# Antibody Fv variants against Brevibacillus FbpA

The target is the Fur-regulated basic protein FbpA from Brevibacillus.

Target sequence: MTEQEWSLLARLGYRLEDGKVKHLKLGIVLEVEDFSGFDSLSALEAYAKERLRTHCLLKQKKRNSSE

Starting Fv, numbered sequentially along each chain: VH: EVQLVESGGGLVQPGGSLRLSCAASGFTLSDYWMNWVRQAPGKGLEWVGEILPKSYGGTTHYAESVKGRFTISRDDSKNSLYLQMNSLKTEDTAVYYCARLRIDPESLKKGLNPSLPWGQGTTVTVSS VL: DIVMTQTPLSLSVTPGQPASISCKSSQSLSIFDDWNELNWVLQKPGQSPQRLIYEASKRDSGVPDRFSGSGSGTDFTLKISRVEAEDVGVYYCMQIYSDVTFGQGTKLEIK

Backbone model:
């Protein structure tokens, strides 16, 4: 990944730690390869954002079905 | 061309049942987050429920107003979405739409169509 | 459920004049920083709804630039700088932060 791509992910709260891409605030752990293969920074941004949104939403729905 | 077509609406008495269908073309339905939305005559839009993409386990979730009475399912072999409506009330009278309201990250990664189509709707009338 | 409250519920506008619609949510719609999960949807007479604005301020493809969205957190606004006859219909704010909910709708008519 390029420096621009890492800067974008960092602004969204992603970090590279122990060879993984982590979002420590939300507890997400992904592979570096999960963020490869995009045609543009805007495509990468859309994916990286939807990853966060979908994670939060699925976690919320899981809690609701347990209640 | 991406298209959603609802069918199965009609007149039914309170307490009755009805099954709506939504045929999808131009995309594989099970890859997408699918929704039912309804609109009572002269009223606004109301979300009814959803079924998640197969990759997220295909689970269903419902608005409180329909929970326990309505069931969403899909048939992958027919590329179709269903809404089973039981214990119908006059308040369920509406045009029912199937729609894509969200895009999931796996669909974005695959380069699948990001559009959010709605069907044309099918009318359900619950009246004694 | 997140309650979405629109004002006004109807507008009657002379062509070429501006229009403004307010939407307030019962909870913040911010996922992260300035990222708000608020859409604006238009239902033209006899048609299915179509999205105009996503993430509070981003225009969907093909949407004229006379439409603009603004706001964050709980307070959002849709503005039409110069209303045209083709803009008639019902406008809904729609949150996708959690289980989807819509505002009551704002009917836009031409005088």
């Amino acid at each position: 990944m390029t420096e621009q791509e890492w800067s974008l992910l960092a602004r969204l709260g992603y970090r590279l730690e122990d060879g993984k891409v982590k979002h420590l605030k939300l507890g997400i752990v992904l592979e570096v390869e999960d963020f490869s293969g995009f045609d543009s920074l805007s495509a990468l941004e859309a994916y990286a954002k939807e990853r966060l949104r979908t994670h939060c939403l699925l976690k919320q729905k899981k809690r609701n079905s347990s209640e | 061309e991406v298209q959603l077509v609802e069918s199965g609406g009609g007149l039914v008495q309170p307490g009755g049942s009805l099954r709506l269908s939504c045929a999808a073309s131009g995309f594989t339905l099970s890859d997408y987050w699918m929704n039912w939305v309804r609109q009572a005559p002269g009223k606004g839009l109301e979300w009814v429920g959803e079924i998640l993409p197969k990759s997220y386990g295909g689970t269903t979730h419902y608005a409180e107003s329909v929970k326990g009475r309505f069931t969403i399912s899909r048939d992958d072999s027919k590329n179709s979405l269903y809404l089973q409506m039981n214990s119908l009330k006059t308040e369920d009278t509406a045009v029912y739409y199937c729609a894509r309201l969200r895009i999931d990250p796996e669909s974005l990664k695959k380069g699948l169509n990001p559009s959010l189509p709605w069907g044309q709707g099918t009318t359900v009338t619950v009246s004694s | 459920d997140i309650v979405m409250t629109q004002t006004p519920l109807s507008l009657s506008v002379t062509p070429g004049q501006p229009a403004s619609i307010s939407c307030k949510s019962s909870q913040s719609l911010s996922i992260f920083d300035d990222w708000n999960e608020l859409n604006w949807v238009l239902q033209k007479p006899g048609q299915s709804p179509q999205r105009l604005i996503y993430e509070a301020s981003k225009r969907d493809s093909g949407v004229p630039d006379r439409f603009s969205g603004s706001g964050s957190g709980t307070d959002f606004t849709l503005k039409i700088s110069r209303v045209e006859a083709e803009d008639v219909g019902v406008y809904y704010c729609m949150q996708i932060y959690s289980d989807v909910t819509f505002g009551q709708g704002t009917k836009l008519e031409i005088k």

Every structure and binding outcome here comes from computation, and none from measurement.

## VH position 33, CDR-L1 and the CDR3 loops

The first variant is VH W33F + VL F32I, and predicted affinity rises over the starting design. In CDR-H1, VH Trp33 lies against target Leu57 and Lys61, while the smaller phenylalanine keeps only Leu57. In CDR-L1, VL Phe32 rests on target Leu12, whereas isoleucine just grazes target His23.

Other residues gain contacts: VH Leu52 meets target Lys61, VL Ile31 meets target Cys56, and VL Tyr97 hydrogen-bonds to target Gln60. Smaller side chains may let the neighbouring loops settle against the helix, though neither mutation can be credited alone. This variant becomes the reference, the running best on which new variants are built and against which they are judged.

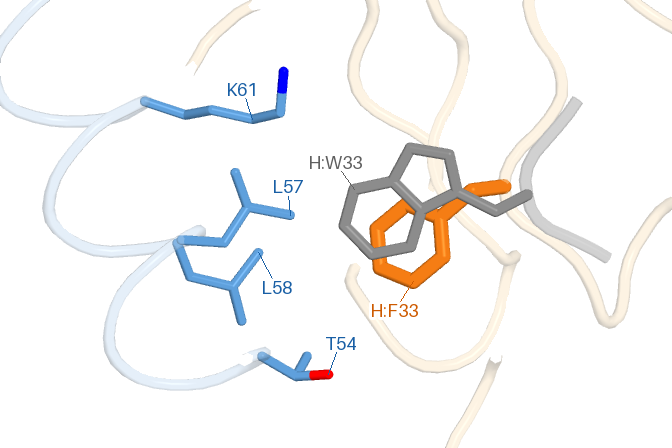
VH W33F beside target Thr54, Leu57, Leu58 and Lys61, with the old side chain in gray, the new one in orange and target residues in blue. The close-ups each come from a single predicted structure, whose polar contacts are dashed; the text goes by what most predictions agree on, which may be fewer bonds.

With VL D99F, predicted affinity falls sharply. VL Asp99 in CDR-L3 forms a salt bridge with target Lys61. The variant cannot be placed reliably on the target, so its contacts are unknown. A plausible reading is that a bulky nonpolar ring is a poor substitute for a polar partner of the lysine's amino group. The aspartate stays.

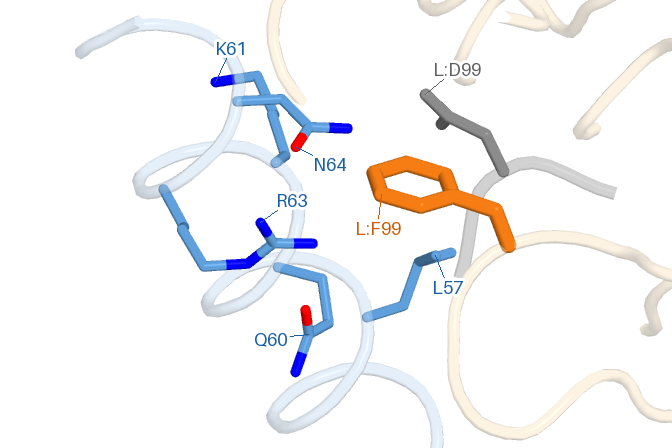
VL D99F with target Leu57, Gln60, Lys61, Arg63 and Asn64.

VH I103R + VL S98Y brings a large fall in predicted affinity. In the reference, VH Ile103 in CDR-H3 leans on target Glu50, and VL Ser98 in CDR-L3 hydrogen-bonds to target Asn64. Both replacements are larger and could crowd the interface, but no trustworthy bound structure emerges to show which is responsible. Neither is kept.

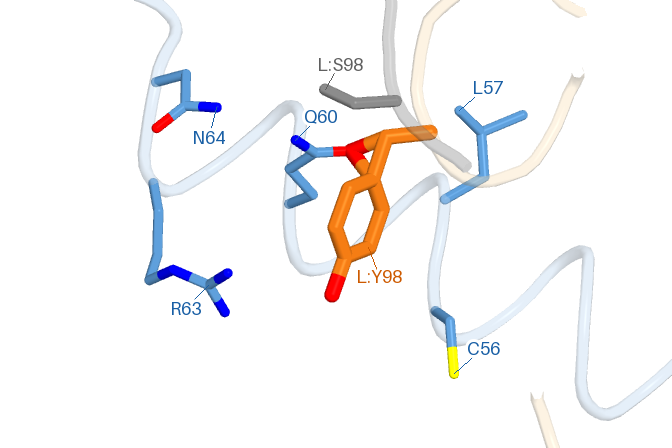
VL S98Y near target Gln60, Arg63 and Asn64.

Next comes VH F33I + VH I103Y, for which predicted affinity falls steeply. VH Ile33 hardly reaches target Leu57, where phenylalanine sits firmly, while VH Tyr103 keeps the contact with target Glu50. The hydrogen bonds from VL Tyr97 to target Gln60 and from VL Ser98 to target Asn64 disappear. So does a close approach of like charges, VH Arg102 and target Lys61, but any relief is evidently too small. Looser packing at VH position 33 and extra bulk at VH position 103 are both possible causes. The reference stands.

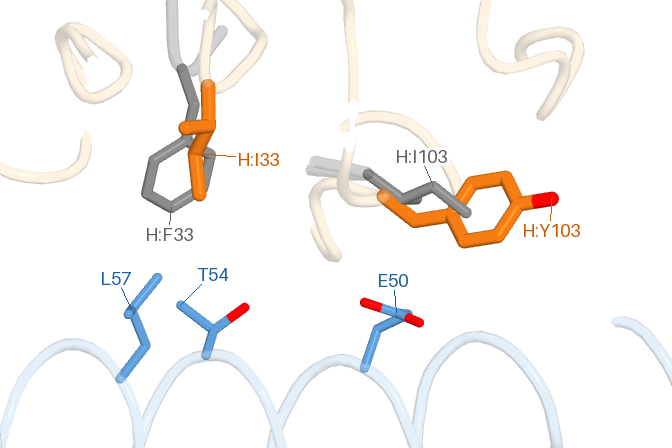
VH F33I + VH I103Y with target Glu50, Thr54 and Leu57.

VL W35M, alone in CDR-L1, makes predicted affinity rise. Tryptophan covers target Lys49 and Leu52, and methionine keeps both while adding target Arg53. VL Ile31 and VL Ile32 now also reach target Leu52, and VL Ile32 engages target Leu12. The slimmer, flexible side chain probably lets the loop fit this hydrophobic patch more closely, outweighing the loss of the hydrogen bonds from VL Tyr97 to target Gln60 and from VL Ser98 to target Asn64. VL Met35 enters the reference.

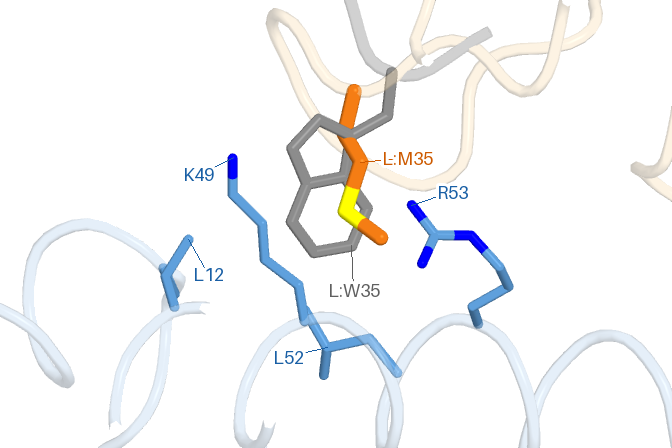
VL W35M among target Leu12, Lys49, Leu52 and Arg53.

## CDR-H3 around target Tyr47

VH L108V leaves predicted affinity about level. Valine touches the same target residues as leucine, namely Ala46, Tyr47 and Glu50. A shorter aliphatic side chain seems sufficient for this stretch of helix, and the reference keeps leucine.

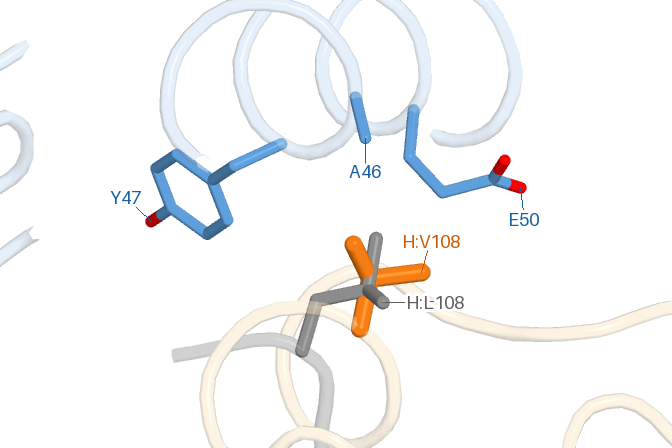
VH L108V facing target Ala46, Tyr47 and Glu50.

At the adjacent position, VH K109R makes little difference to predicted affinity. Both side chains lie against target Asp34, Phe38 and Tyr47 and hydrogen-bond to the backbone of target Asp34. Arginine lacks the lysine's salt bridge to that aspartate, and VH Ile103 loses its contact with target Glu50. The salt bridge therefore looks dispensable while the other interactions hold. Lysine is retained.

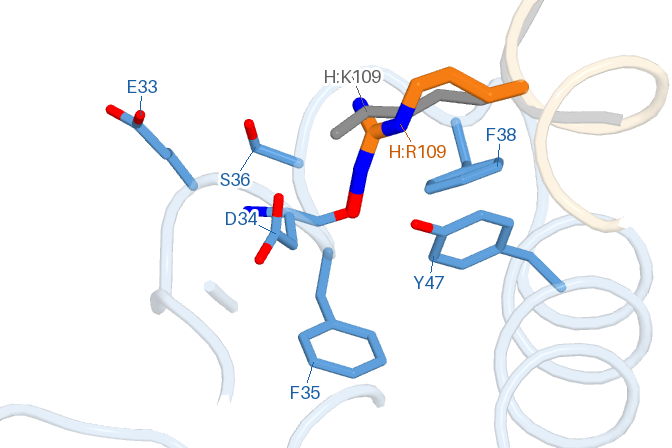
VH K109R with target Glu33, Asp34, Phe38 and Tyr47.

## Loops along the helix from target Lys49 to Lys61

For VH E50R + VL Y97W, predicted affinity holds roughly steady. The charge reversal in CDR-H2 removes the salt bridge between VH Glu50 and target Lys61, and the arginine lies against target Leu57 instead. In CDR-L3, VL Trp97 only brushes target Gln60, on which tyrosine rests.

VH Arg102 leaves target Leu57 and Lys61 for a salt bridge with target Glu50 and a hydrogen bond to target Thr54. VL Glu55 gains packing against target Lys49, while VH Leu52 loses target Lys61. These gains and losses may cancel. The pair is not adopted.

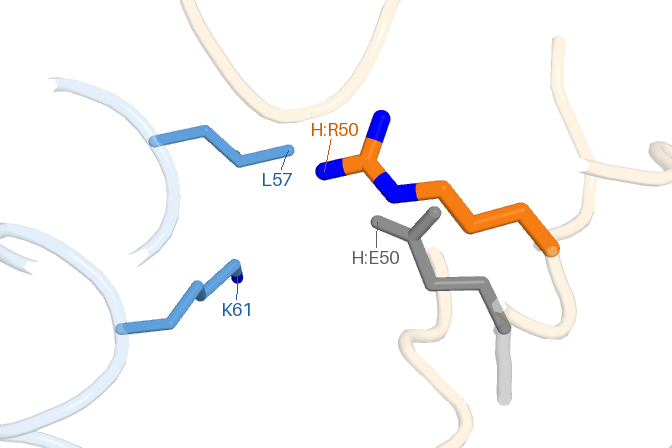
VH E50R next to target Leu57 and Lys61.

With VH F33L + VH K109H, predicted affinity falls. VH Leu33, like isoleucine before it, makes only marginal contact with target Leu57. VH His109 retains target Phe38, Tyr47 and the hydrogen bond to the Asp34 backbone, but gives up the packing and salt bridge with that aspartate. VH Leu52 and VH Arg102 both draw away from target Lys61, and VL Ile31 loses target Leu52.

Both aliphatic replacements suggest that a ring suits VH position 33, although each comes with a second mutation that could explain the fall. The reference is unchanged.

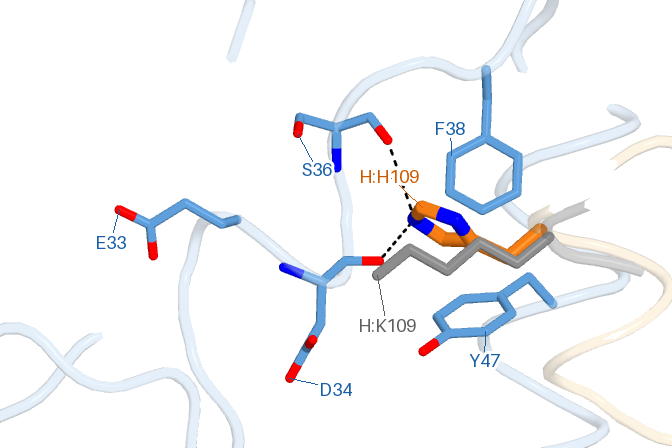
VH K109H beside target Asp34, Phe38 and Tyr47.

VH N113D has no appreciable effect on predicted affinity. Neither asparagine nor aspartate at this CDR-H3 position makes a lasting contact with the target, so the added negative charge apparently finds no partner. Asparagine stays.

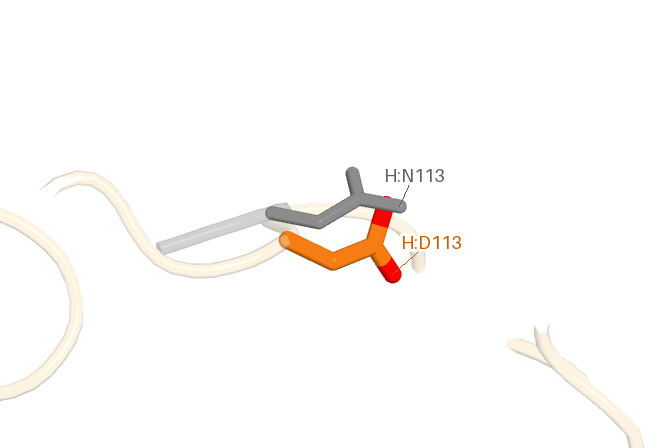
VH N113D, with no target residue near enough to draw.

VH D104T + VL M35L gives a rise in predicted affinity. VH Asp104 in CDR-H3 has no persistent target contact, and threonine just skims target Glu50. VL Leu35 holds target Lys49 and Leu52 but lacks methionine's contact with target Arg53. VH Lys109 also stops packing against target Asp34.

The contacts do not explain the gain. Removing a negative charge near target Glu50 may help, as may the lower flexibility of leucine, but neither mutation is tested alone. Both pass into the reference.

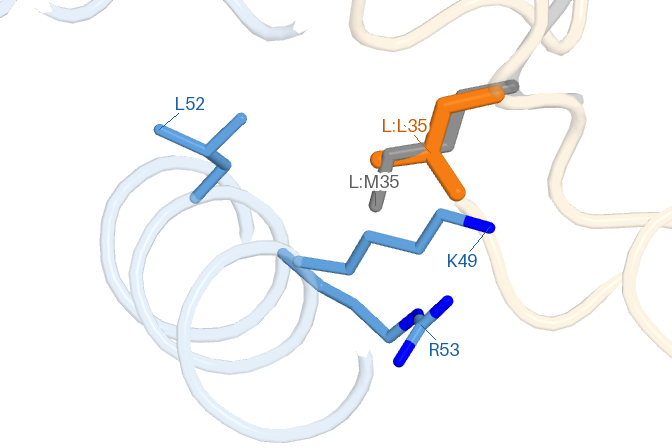
VL M35L against target Lys49, Leu52 and Arg53.

After VH L52D in CDR-H2, predicted affinity is much the same. Aspartate preserves leucine's contact with target Lys61 and adds a salt bridge, and the framework residue VH His61 gains a hydrogen bond to the same lysine. With VH Glu50 and VL Asp99 already there, another carboxylate may only repay the cost of shedding its water. The reference keeps leucine.

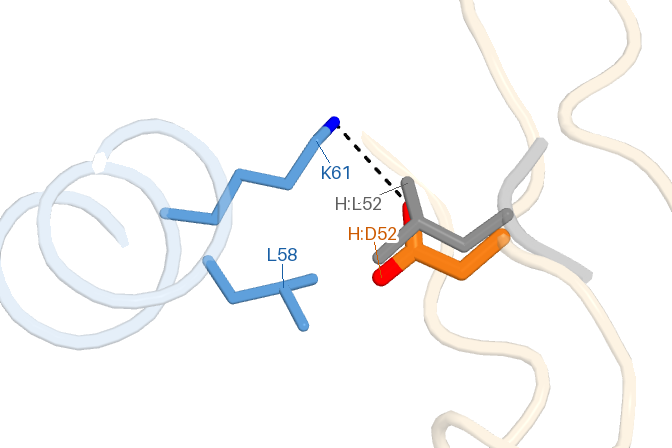
VH L52D near target Leu58 and Lys61.

## The target loop at Phe38 and the neighbouring helix

VH K109R, now made on the updated reference, again leaves predicted affinity flat. Here lysine hydrogen-bonds to the backbone of target Glu33 and Asp34, and arginine to that of target Asp34 and Ser36. Both lie along target Phe38 and Tyr47. The site appears to accept either long side chain, each with a hydrocarbon stem for the rings and a donor tip for the backbone. Arginine is not carried forward.

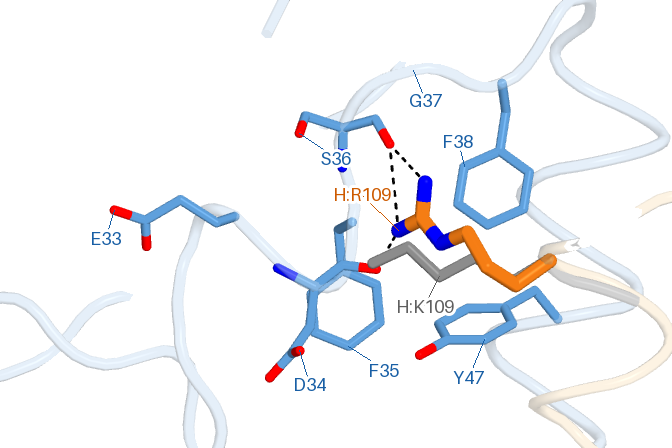
VH K109R with target Glu33, Asp34, Ser36, Phe38 and Tyr47.

VH Y56F in CDR-H2 produces no clear shift in predicted affinity. Either ring sits on target Thr54 and Leu58, which suggests that the hydroxyl adds little to this largely nonpolar contact. Tyrosine remains.

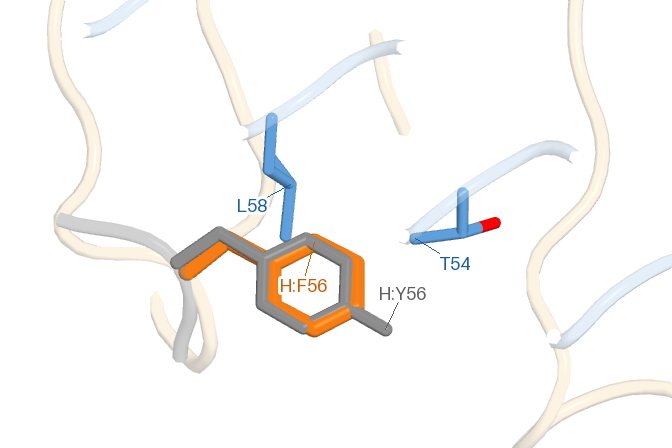
VH Y56F beside target Thr54 and Leu58.

With VH I103G + VL E37Q, predicted affinity is essentially unchanged. VH Gly103 trades isoleucine's packing against target Glu50 for faint contact with target Glu50 and Thr54. In CDR-L1, VL Gln37 still lies against target Arg53, with a hydrogen bond in place of glutamate's salt bridge. Unless the effects offset each other, neither the isoleucine side chain nor the glutamate charge seems essential. The reference takes neither mutation.

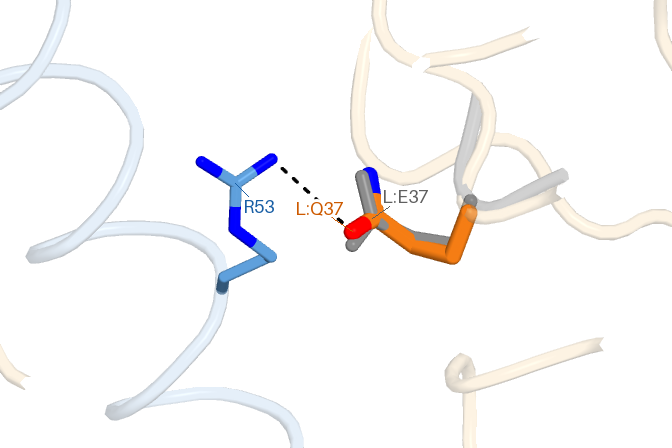
VL E37Q facing target Arg53.

VH R102W in CDR-H3 causes predicted affinity to fall. Arginine rests on target Leu57, with its positive charge close to target Lys61. Tryptophan removes that repulsion, keeps target Leu57 and adds target Arg53, while VH Glu50 gains packing against target Lys61. These changes look favorable and do not account for the result. The rigid indole may fit less comfortably than flexible arginine, which is kept.

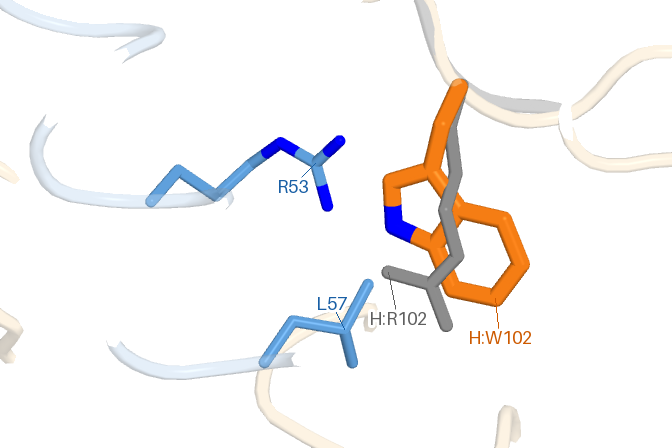
VH R102W with target Arg53 and Leu57.

For VH L108V + VL D99N, predicted affinity stays near that of the reference. VH Val108 keeps target Ala46 and Glu50 and adds target Tyr47. VL Asn99 replaces the salt bridge to target Lys61 with a hydrogen bond, and VL Tyr97 no longer rests on target Gln60. Set beside VL D99F, this suggests that a small polar side chain matters more at VL position 99 than the charge itself. The pair is not retained.

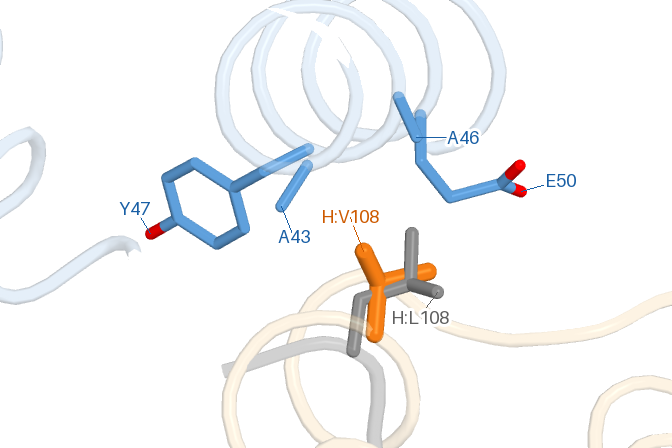
VH L108V near target Ala43, Ala46, Tyr47 and Glu50.

## The whole interface

The best design overall is the last reference, which differs from the start by VH W33F + VH D104T + VL F32I + VL W35L. Its predicted affinity is far higher than that of the starting Fv, and its interface is modelled with confidence.

Final Fv: VH: EVQLVESGGGLVQPGGSLRLSCAASGFTLSDYFMNWVRQAPGKGLEWVGEILPKSYGGTTHYAESVKGRFTISRDDSKNSLYLQMNSLKTEDTAVYYCARLRITPESLKKGLNPSLPWGQGTTVTVSS VL: DIVMTQTPLSLSVTPGQPASISCKSSQSLSIIDDLNELNWVLQKPGQSPQRLIYEASKRDSGVPDRFSGSGSGTDFTLKISRVEAEDVGVYYCMQIYSDVTFGQGTKLEIK

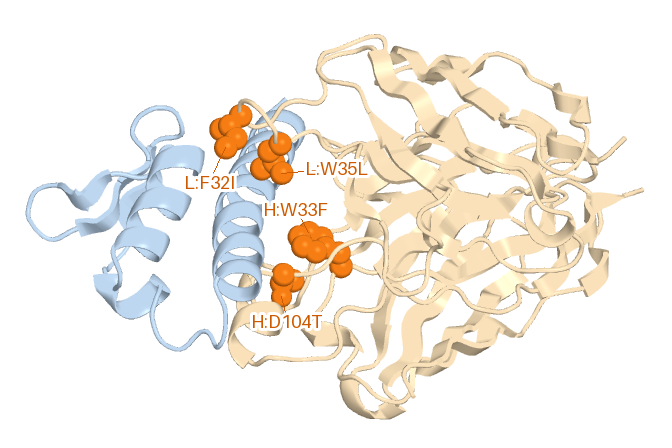
The final complex, with the target in pale blue, the binder in pale orange and side chains that differ from the start as orange spheres.

The predictions favor a binder that follows the target helix from Ala46 to Lys61 with moderately sized hydrophobic side chains. In CDR-L1, these are VL Ile31, Ile32 and Leu35, gathered around target Leu52 and reaching target Leu12, Lys49 and Cys56. Target Leu57 appears best served by phenylalanine at VH position 33 and arginine at VH position 102, and target Thr54 and Leu58 by tyrosine or phenylalanine at VH position 56. VH Pro105, never varied, and leucine or valine at VH position 108 cover the area around target Tyr47 and Glu50. Lysine or arginine at VH position 109 spans target Phe38 and Tyr47 and bonds to the nearby backbone.

For the target's basic residues, the favored design supplies polar partners: VL Asp99 and VH Glu50 for target Lys61, VL Glu37 for target Arg53, and VL Glu55 for target Lys49 and Arg53. Amides appear acceptable at VL positions 37 and 99, and a further acid beside target Lys61 brings no predicted gain.

The predictions argue most directly against phenylalanine at VL position 99 and tryptophan at VH position 102 or VL position 35. On the weaker evidence of paired mutations, they also discourage isoleucine or leucine at VH position 33, arginine or tyrosine at VH position 103, and tyrosine at VL position 98.